Scientist: The target is a TerB family tellurite resistance protein: MRGWLARLFGKEQRRSAGEDSVAIPSPGPVWLDPEIPDEERAVLLVRLLEDSTAREDEREDAASSLEYLCGPIVEAALIRAIRAGDFHSDLAQLCAESLAGIWAREGHVDPAFLAELRSLAKEEVFGILGARAPHLLPRGAH

The starting minibinder is: SLSREEQLNARMEFYARLVLAGRRDEAAQVLEDAAREYSEADLQEILDDFRAAYDASPPGDLRPHLVYNQFRKLWSRILRAR

Co-folded model of the target and the binder:
């Protein structure tokens, strides 16, 4: 890995008084701050995901970033977004990818919602679970 | 003086800092400019390095994920436009 990447993400010691080398020109989004608790990060990302006035690319970042969190508020929000996109919008597909990623990592599914899946969201979830955690899929679902 | 590789590294660090600051359109411009000045192989190597940072990141640190994913999307768009 390149040395500047290690410095950018805080792996390398380069601190000195008055050093500005790691300063970002303006503050980034609050949810990206590694110092906030994951519970707060999840709330901020769900709010962004559900904000119809936000830029689409920011909502997509929220959809993708939620994969690395867990808990009932995260999974419920992803499910709501998949339904809101009628199981096929670009945002719904990203949310389906994240939901499947969480399910594969945590070793569980919501059987009722799994049965509700259709369209491109179903393809994403079944593809990811089939590759990463096939034991979570119902017998004969393939 | 900076070598050609060192110049690319400096531009990609600036790109990553813009992404982390939420300055998406400026970051996209930096990458588009680099794509005109450096080879496809050079930028593929940068993508691989961002992927490595993504793979090495601890669960609570989403900064490498954001940088990698935005670079990957932009780079894919640039390649399809050719």
């Amino acid at each position: 890995m390149r040395g500047w990447l290690a410095r950018l993400f805080g792996k390398e010691q380069r601190r000195s008084a008055g050093e500005d080398s790691v300063a970002i020109p303006s503050p980034g989004p609050v949810w990206l701050d590694p110092e906030i608790p994951d519970e707060e990060r999840a709330v901020l990302l769900v709010r962004l995901l559900e904000d119809s006035t936000a830029r689409e690319d920011e909502r997509e970042d929220a959809a993708s970033s939620l994969e690395y969190l867990c808990g009932p508020i995260v999974e419920a929000a992803l499910i709501r977004a998949i339904r809101a996109g009628d199981f096929h919008s670009d945002l719904a597909q990203l949310c389906a990818e994240s939901l499947a990623g969480i399910w594969a990592r945590e070793g569980h599914v919501d059987p009722a919602f799994l049965a509700e899946l259709r369209s491109l969201a179903k393809e994403e979830v079944f593809g990811i679970l089939g590759a990463r955690a096939p034991h979570l899929l119902p017998r004969g679902a393939h | 003086s900076l070598s050609r590789e060192e110049q690319l590294n400096a531009r990609m660090e600036f790109y990553a800092r813009l992404v982390l600051a939420g300055r998406r359109d400026e970051a996209a411009q930096v990458l588009e400019d680099a794509a005109r000045e450096y080879s496809e192989a050079d930028l593929q190597e940068i993508l691989d390095d961002f992927r490595a940072a993504y793979d090495a990141s601890p669960p609570g640190d989403l900064r490498p994920h954001l940088v990698y994913n935005q670079f990957r999307k932009l780079w894919s768009r640039i390649l399809r436009a050719r």

Colleague: All structures and outcomes here come from comparing computed models, not from measurements.

Scientist: Binder Lys73 only grazes target Asp61. Does p.Lys73Arg loosen the binder's hold?

Colleague: No, the predicted hold is firmer. Arginine forms salt bridges with target Glu60 and Asp61, hydrogen-bonds to Ser64 and rests against Leu94. Its broad charged tip probably spans this acidic patch better. This variant becomes the parent, the design that further substitutions build on.

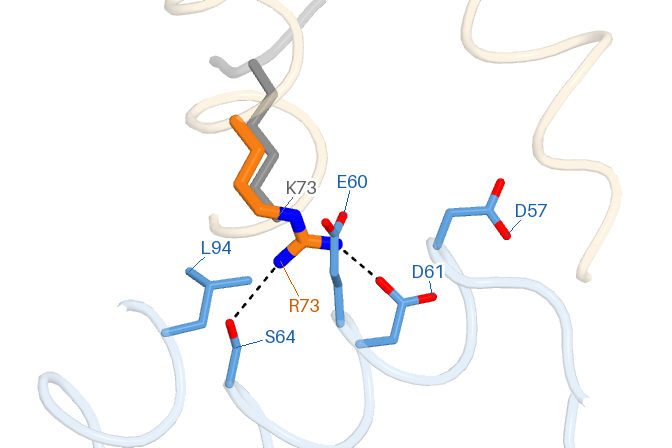
Binder p.Lys73Arg is shown with the old side chain gray, the new one orange, and target residues including Glu60, Asp61 and Ser64 blue. Here and below, any dashes link polar atoms that lie close in one sampled model; some don't hold up in repeat predictions, and the text doesn't count them.

Scientist: Binder Ala53 touches target Phe9. Does p.Ala53Ser improve attachment?

Colleague: No, predicted attachment is about as before, so the parent stays. Serine still meets Phe9, probably because it is similarly small.

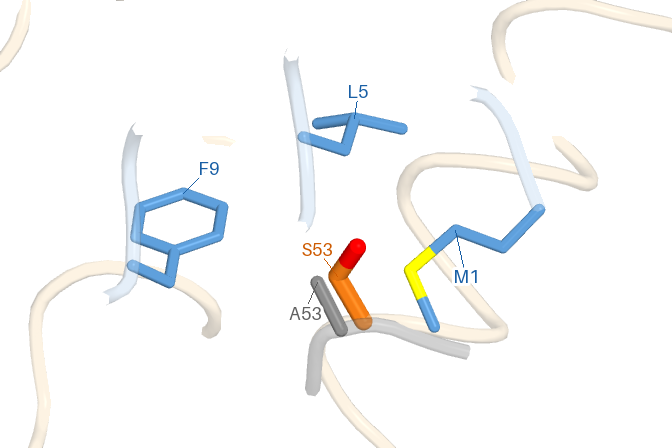
Binder p.Ala53Ser appears with target Met1, Leu5 and Phe9.

Scientist: Binder His65 lies against target Tyr68, while binder Phe14 and Leu18 make no lasting contact. How would you label p.Phe14Ile + p.Leu18Ile + p.His65Tyr?

Colleague: Strongly detrimental in the prediction. Tyrosine keeps the Tyr68 contact, but the binder shifts, losing salt bridges to target Arg55 and Asp57. The isoleucines may disturb the binder's internal packing, though no substitution can be blamed alone.

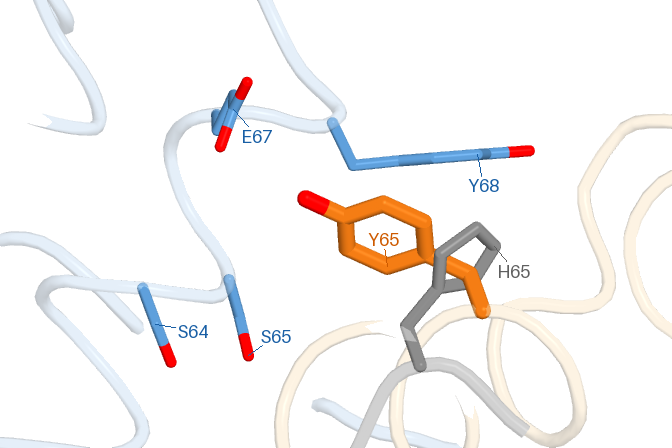
Binder p.His65Tyr appears with target Ser64, Ser65, Glu67 and Tyr68.

Scientist: Binder Ala16 brushes target Leu8. Is complex formation favoured or disfavoured by p.Ala16Gly?

Colleague: Favoured, as modelled, making this the parent. Glycine also only brushes Leu8, while binder Glu13, Ile46 and Leu62 gain contacts with target Arg7, Trp4 and Trp31, respectively. Nothing at position 16 itself explains the gain.

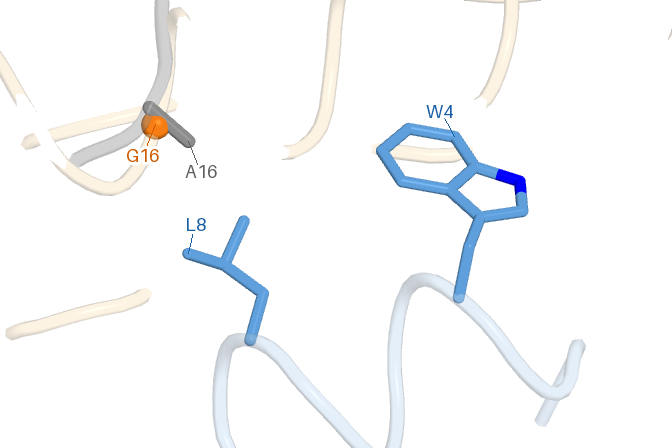
Binder p.Ala16Gly appears with target Trp4 and Leu8.

Scientist: Binder Met12 rests on target Trp4. Does p.Met12Tyr reduce the hold?

Colleague: Yes, the predicted hold is reduced. Tyrosine still meets Trp4, but binder Leu62 loses target Trp31. Flexible methionine may fit here better than a rigid ring.

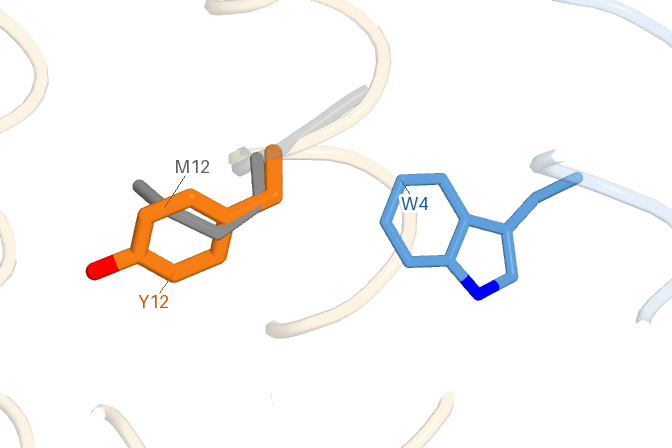
Binder p.Met12Tyr is shown beside target Trp4.

Scientist: Binder Ile46 touches target Trp4, Tyr54 hydrogen-bonds to target Tyr68, and Asn69 meets target Ser64. Does the binder attach better with p.Ile46Lys + p.Tyr54His + p.Asn69His?

Colleague: No, predicted attachment is far poorer, and the binder cannot be placed reliably. Putting lysine's charge into a hydrophobic contact is one plausible cause.

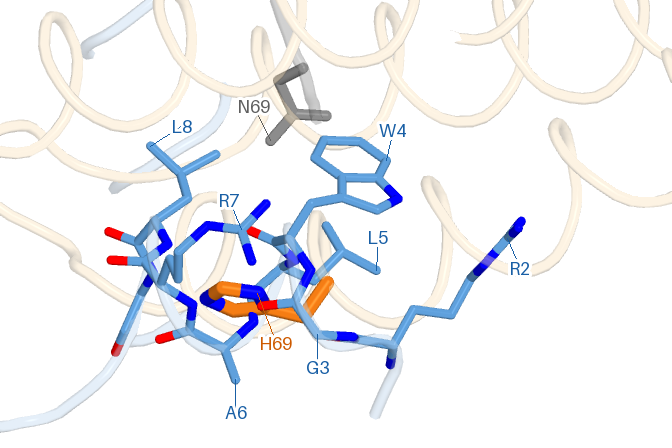
Binder p.Asn69His is laid onto the parent's pose, with target residues Arg2 through Phe9.

Scientist: Binder Asn9 hydrogen-bonds to target Trp4, Asp25 pairs with target Arg55, and Leu66 contacts target Trp31, Leu32 and Asp61. Which label fits p.Asn9Phe + p.Asp25Trp + p.Leu66Arg?

Colleague: Strongly detrimental by prediction, with no dependable bound arrangement. Removing a salt bridge and putting charge against Trp31 and Leu32 could both contribute.

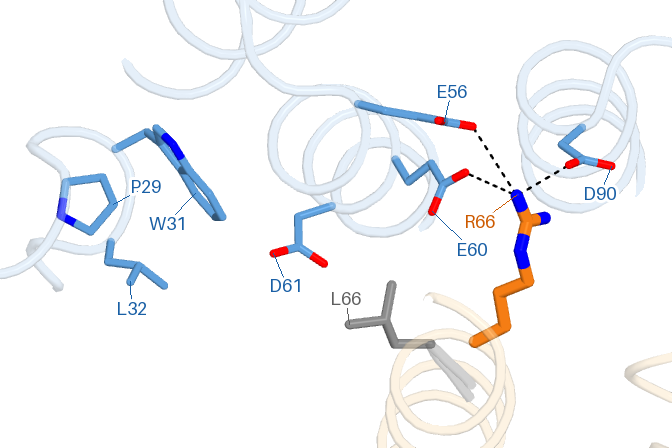
Binder p.Leu66Arg appears with target residues including Trp31, Leu32 and Asp61.

Scientist: Binder Arg63 hydrogen-bonds to target Phe9's backbone and touches target Leu32. Is complex formation favoured or disfavoured by p.Asp25Asn + p.Arg63Lys + p.Leu66Lys?

Colleague: Heavily disfavoured in the model, and placement is again uncertain. Both this variant and the previous one remove binder Asp25's charge and make position 66 positive, which casts suspicion on those changes without separating them.

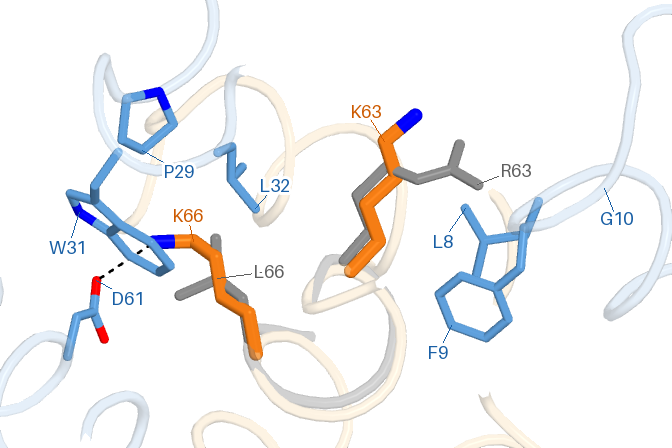
Binder p.Arg63Lys + p.Leu66Lys appears with target residues including Phe9, Trp31 and Leu32.

Scientist: Binder Asp49 pairs with target Arg2, His65 meets target Tyr68, and Asn69 meets target Ser64. Does p.Asp49Glu + p.His65Lys + p.Asn69His weaken the hold?

Colleague: No, the predicted hold is about the same, and the parent stays. Glutamate keeps the salt bridge and hydrogen-bonds to target Trp4, lysine still touches Tyr68, and histidine adds a hydrogen bond to Tyr68. The replacements seem to cover the old roles.

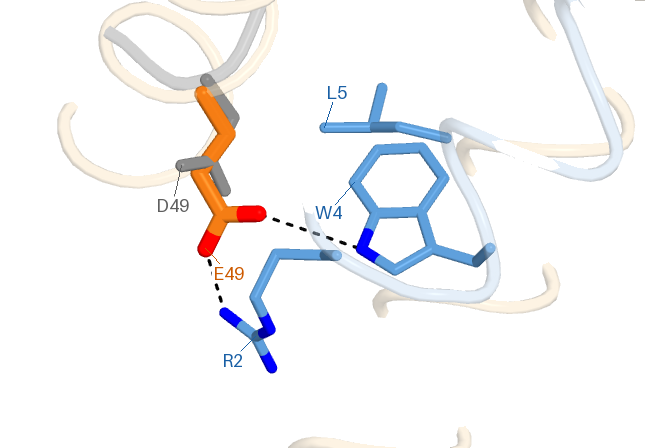
Binder p.Asp49Glu appears with target Arg2, Trp4 and Leu5.

Scientist: Binder Glu45 scarcely reaches target Arg2. Does p.Glu45Tyr improve attachment?

Colleague: No, modelled attachment is about as before, so it is not kept. Tyrosine finds no lasting partner, and there was probably little to lose.

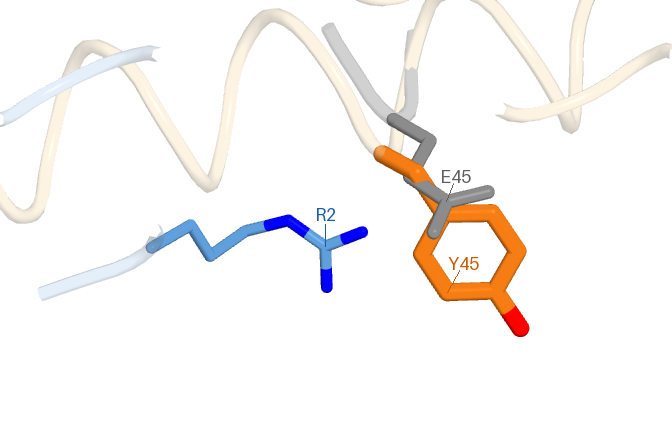
Binder p.Glu45Tyr is shown with target Arg2.

Scientist: Binder Arg73 engages target Glu60, Asp61 and Leu94. Is p.Arg73Pro beneficial, detrimental or neutral?

Colleague: Detrimental, as predicted. Proline keeps none of those contacts and, lacking a backbone amide hydrogen, may also strain the binder's fourth helix.

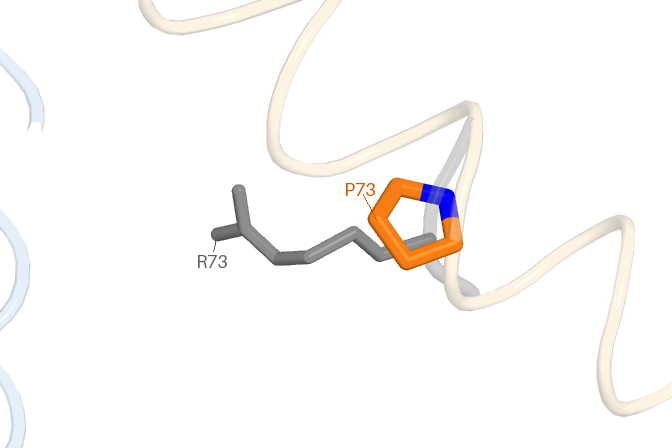
Binder p.Arg73Pro is shown with the parent laid onto the variant's pose.

Scientist: Binder Glu45 grazes target Arg2, and binder Tyr54 hydrogen-bonds to target Tyr68. Is complex formation favoured or disfavoured by p.Glu45Arg + p.Tyr54Arg?

Colleague: Favoured in the prediction, so both enter the parent. Arg54 lies against Tyr68 without the hydrogen bond, and binder Leu62 gains target Arg41. Yet Arg45 sits near the like-charged Arg2, so the contacts do not readily explain the gain.

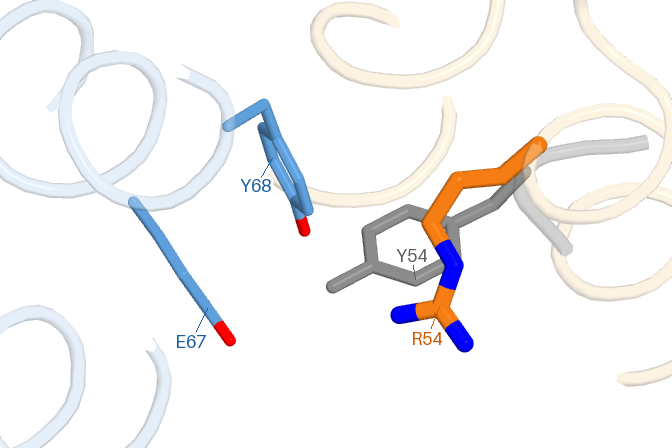
Binder p.Tyr54Arg appears with target Glu67 and Tyr68.

Scientist: Binder Arg77 makes only glancing contact with target Glu60. Does p.Arg77Leu reduce the hold?

Colleague: Yes, the predicted hold falls sharply, leaving no trustworthy placement. So slight a contact hardly explains that, though positive charge near the acidic patch may matter even at a distance.

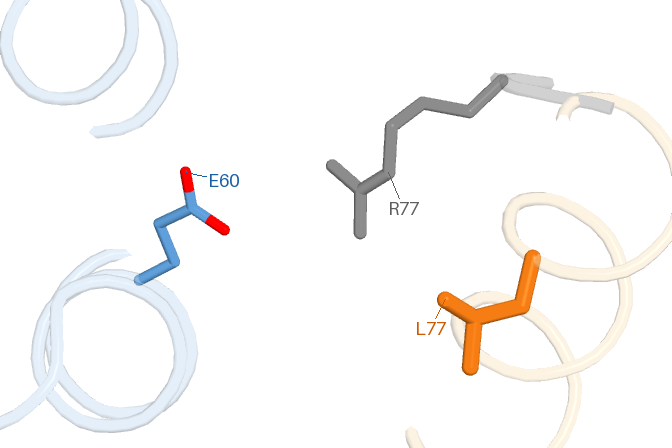
Binder p.Arg77Leu is laid onto the parent's pose beside target Glu60.

Scientist: Binder Asn9 touches target Trp4, Tyr15 has no regular partner, and Gln70 hydrogen-bonds to target Asp61. Does p.Asn9Asp + p.Tyr15Phe + p.Gln70Val improve attachment?

Colleague: Yes, it is predicted to attach better and becomes the parent. Aspartate stays against Trp4, valine hardly reaches Asp61, and binder Arg24 loses both a salt bridge to target Asp57 and a close approach to target Arg55. Reduced repulsion might help, but no single substitution can take the credit.

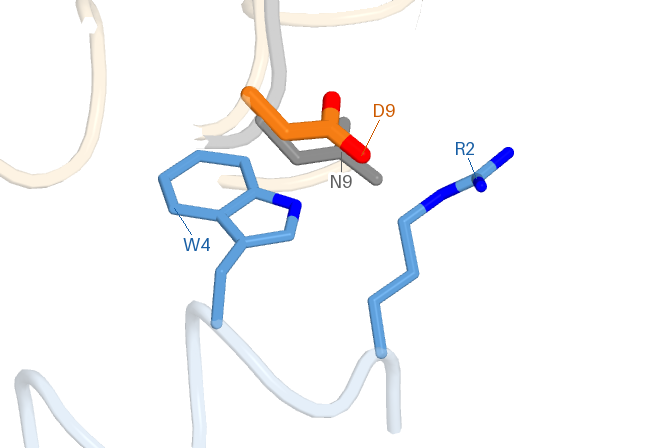
Binder p.Asn9Asp appears with target Arg2 and Trp4.

Scientist: Binder Leu66 contacts target Trp31, Leu32 and Asp61, while binder Arg73 bridges target Glu60 and Asp61. How would you label p.Leu66Ile + p.Arg73Lys?

Colleague: Strongly detrimental in the model. Isoleucine keeps the same neighbours, but lysine retains only the Glu60 salt bridge, and binder Arg77 loses its own bridge to Glu60. That fits arginine's earlier advantage, although isoleucine's shape may also cost something.

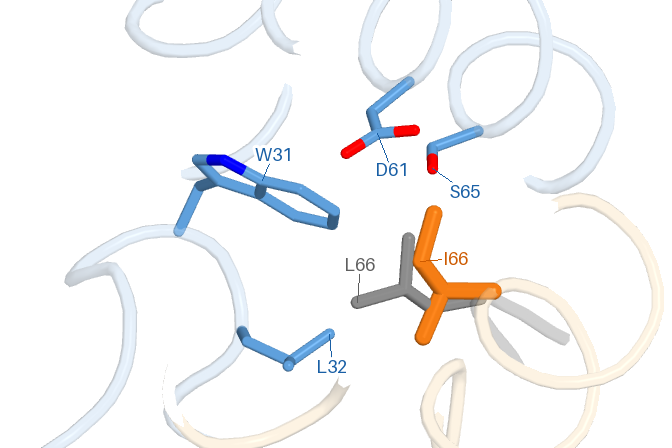
Binder p.Leu66Ile appears with target Trp31, Leu32, Asp61 and Ser65.

Scientist: Binder Gly16 skims target Leu8. Is complex formation favoured or disfavoured by the reversal p.Gly16Ala?

Colleague: Neither, as computed, so glycine stays. Alanine also skims Leu8, binder Arg17 gains contact with it, and binder Glu13 loses its salt bridge to target Arg7. Glycine's earlier advantage apparently depends on the surrounding sequence.

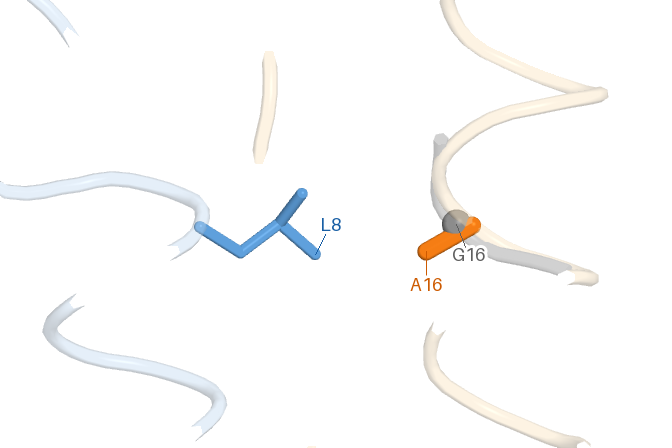
Binder p.Gly16Ala is shown beside target Leu8.

Scientist: Binder Ile46 leans on target Trp4. Does p.Ile46Lys alone loosen the hold?

Colleague: Yes, the predicted hold is far weaker, with no reliable placement. This site probably tolerates charge poorly, which could also account for the earlier triple variant containing this substitution.

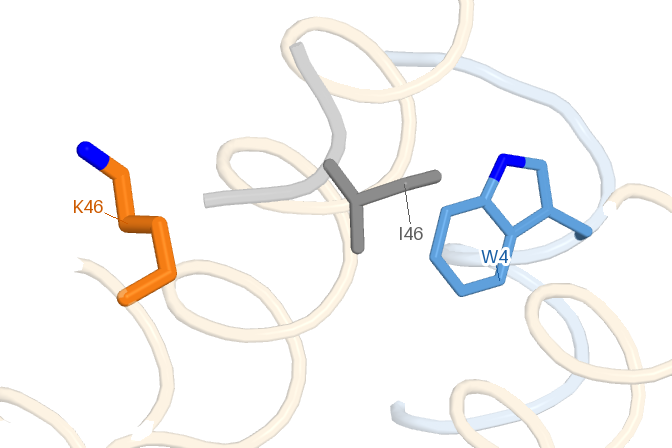
Binder p.Ile46Lys is laid onto the parent's pose beside target Trp4.

Scientist: Binder Glu13 touches target Trp4 and pairs with target Arg7, while binder Ala21 skims the target's loop from Pro25 to Gly28. Does p.Glu13Asp + p.Ala21Ile improve attachment?

Colleague: No, predicted attachment is about as before, and the parent stays. The shorter aspartate keeps Trp4 but loses Arg7, while isoleucine settles against target Pro27. Loss and gain may cancel.

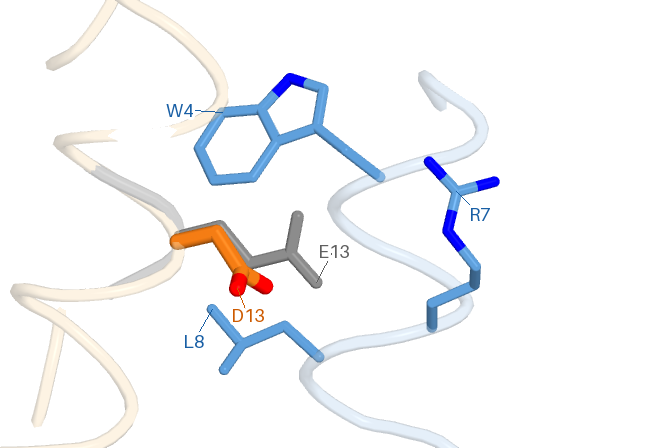
Binder p.Glu13Asp appears with target Trp4, Arg7 and Leu8.

Scientist: Binder Leu20 touches target Phe9, and binder Arg73 engages target Glu60, Asp61 and Leu94. Which label fits p.Leu20Tyr + p.Arg73Met?

Colleague: Strongly detrimental by prediction. Tyrosine meets target Leu32 instead, methionine keeps only Leu94, and binder Asp25 loses target Arg55. The missing salt bridges are a likely cause, though tyrosine's bulk may contribute.

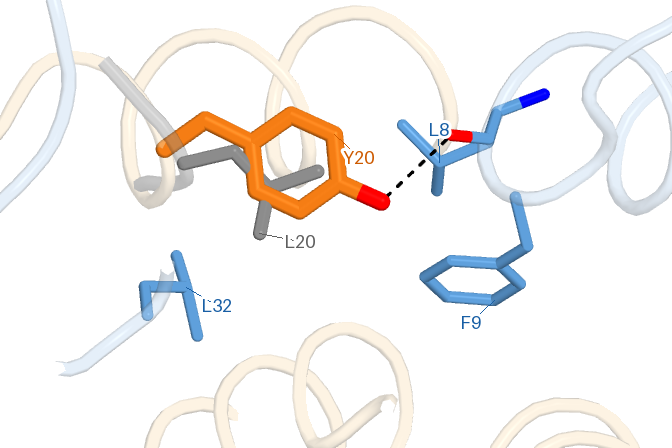
Binder p.Leu20Tyr appears with target Leu8, Phe9 and Leu32.

Scientist: Which design ranks highest overall?

Colleague: The one carrying p.Asn9Asp + p.Tyr15Phe + p.Ala16Gly + p.Glu45Arg + p.Tyr54Arg + p.Gln70Val + p.Lys73Arg. It ranks far above the start, with a confidently predicted interface. Its sequence is: SLSREEQLDARMEFFGRLVLAGRRDEAAQVLEDAAREYSEADLQRILDDFRAARDASPPGDLRPHLVYNVFRRLWSRILRAR

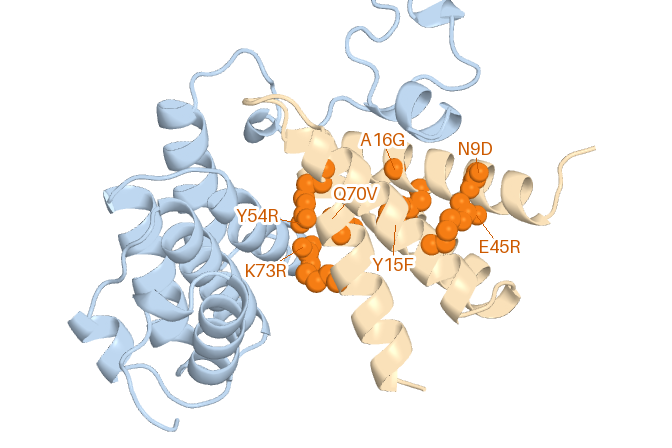
The final complex shows the target pale blue, the binder pale orange, and side chains differing from the start as orange spheres.

Scientist: What does this target want from a binder?

Colleague: The predictions favour arginines at binder positions 73 and 77, facing the target's acidic patch at Glu60 and Asp61. They also favour hydrophobic cover: binder Met12, Ile46 and Phe50 around target Trp4, binder Leu20 and Val67 against target Phe9, and binder Leu62 and Leu66 against target Trp31. Binder Asp25 and Arg63 look worth keeping, although neither is varied alone.

Binder position 45 accepts varied chemistry, 49 either acid, and 53 alanine or serine. The predictions argue against lysine at 46, tyrosine at 12, proline at 73 and leucine at 77 and, less certainly, against positive charge at 66.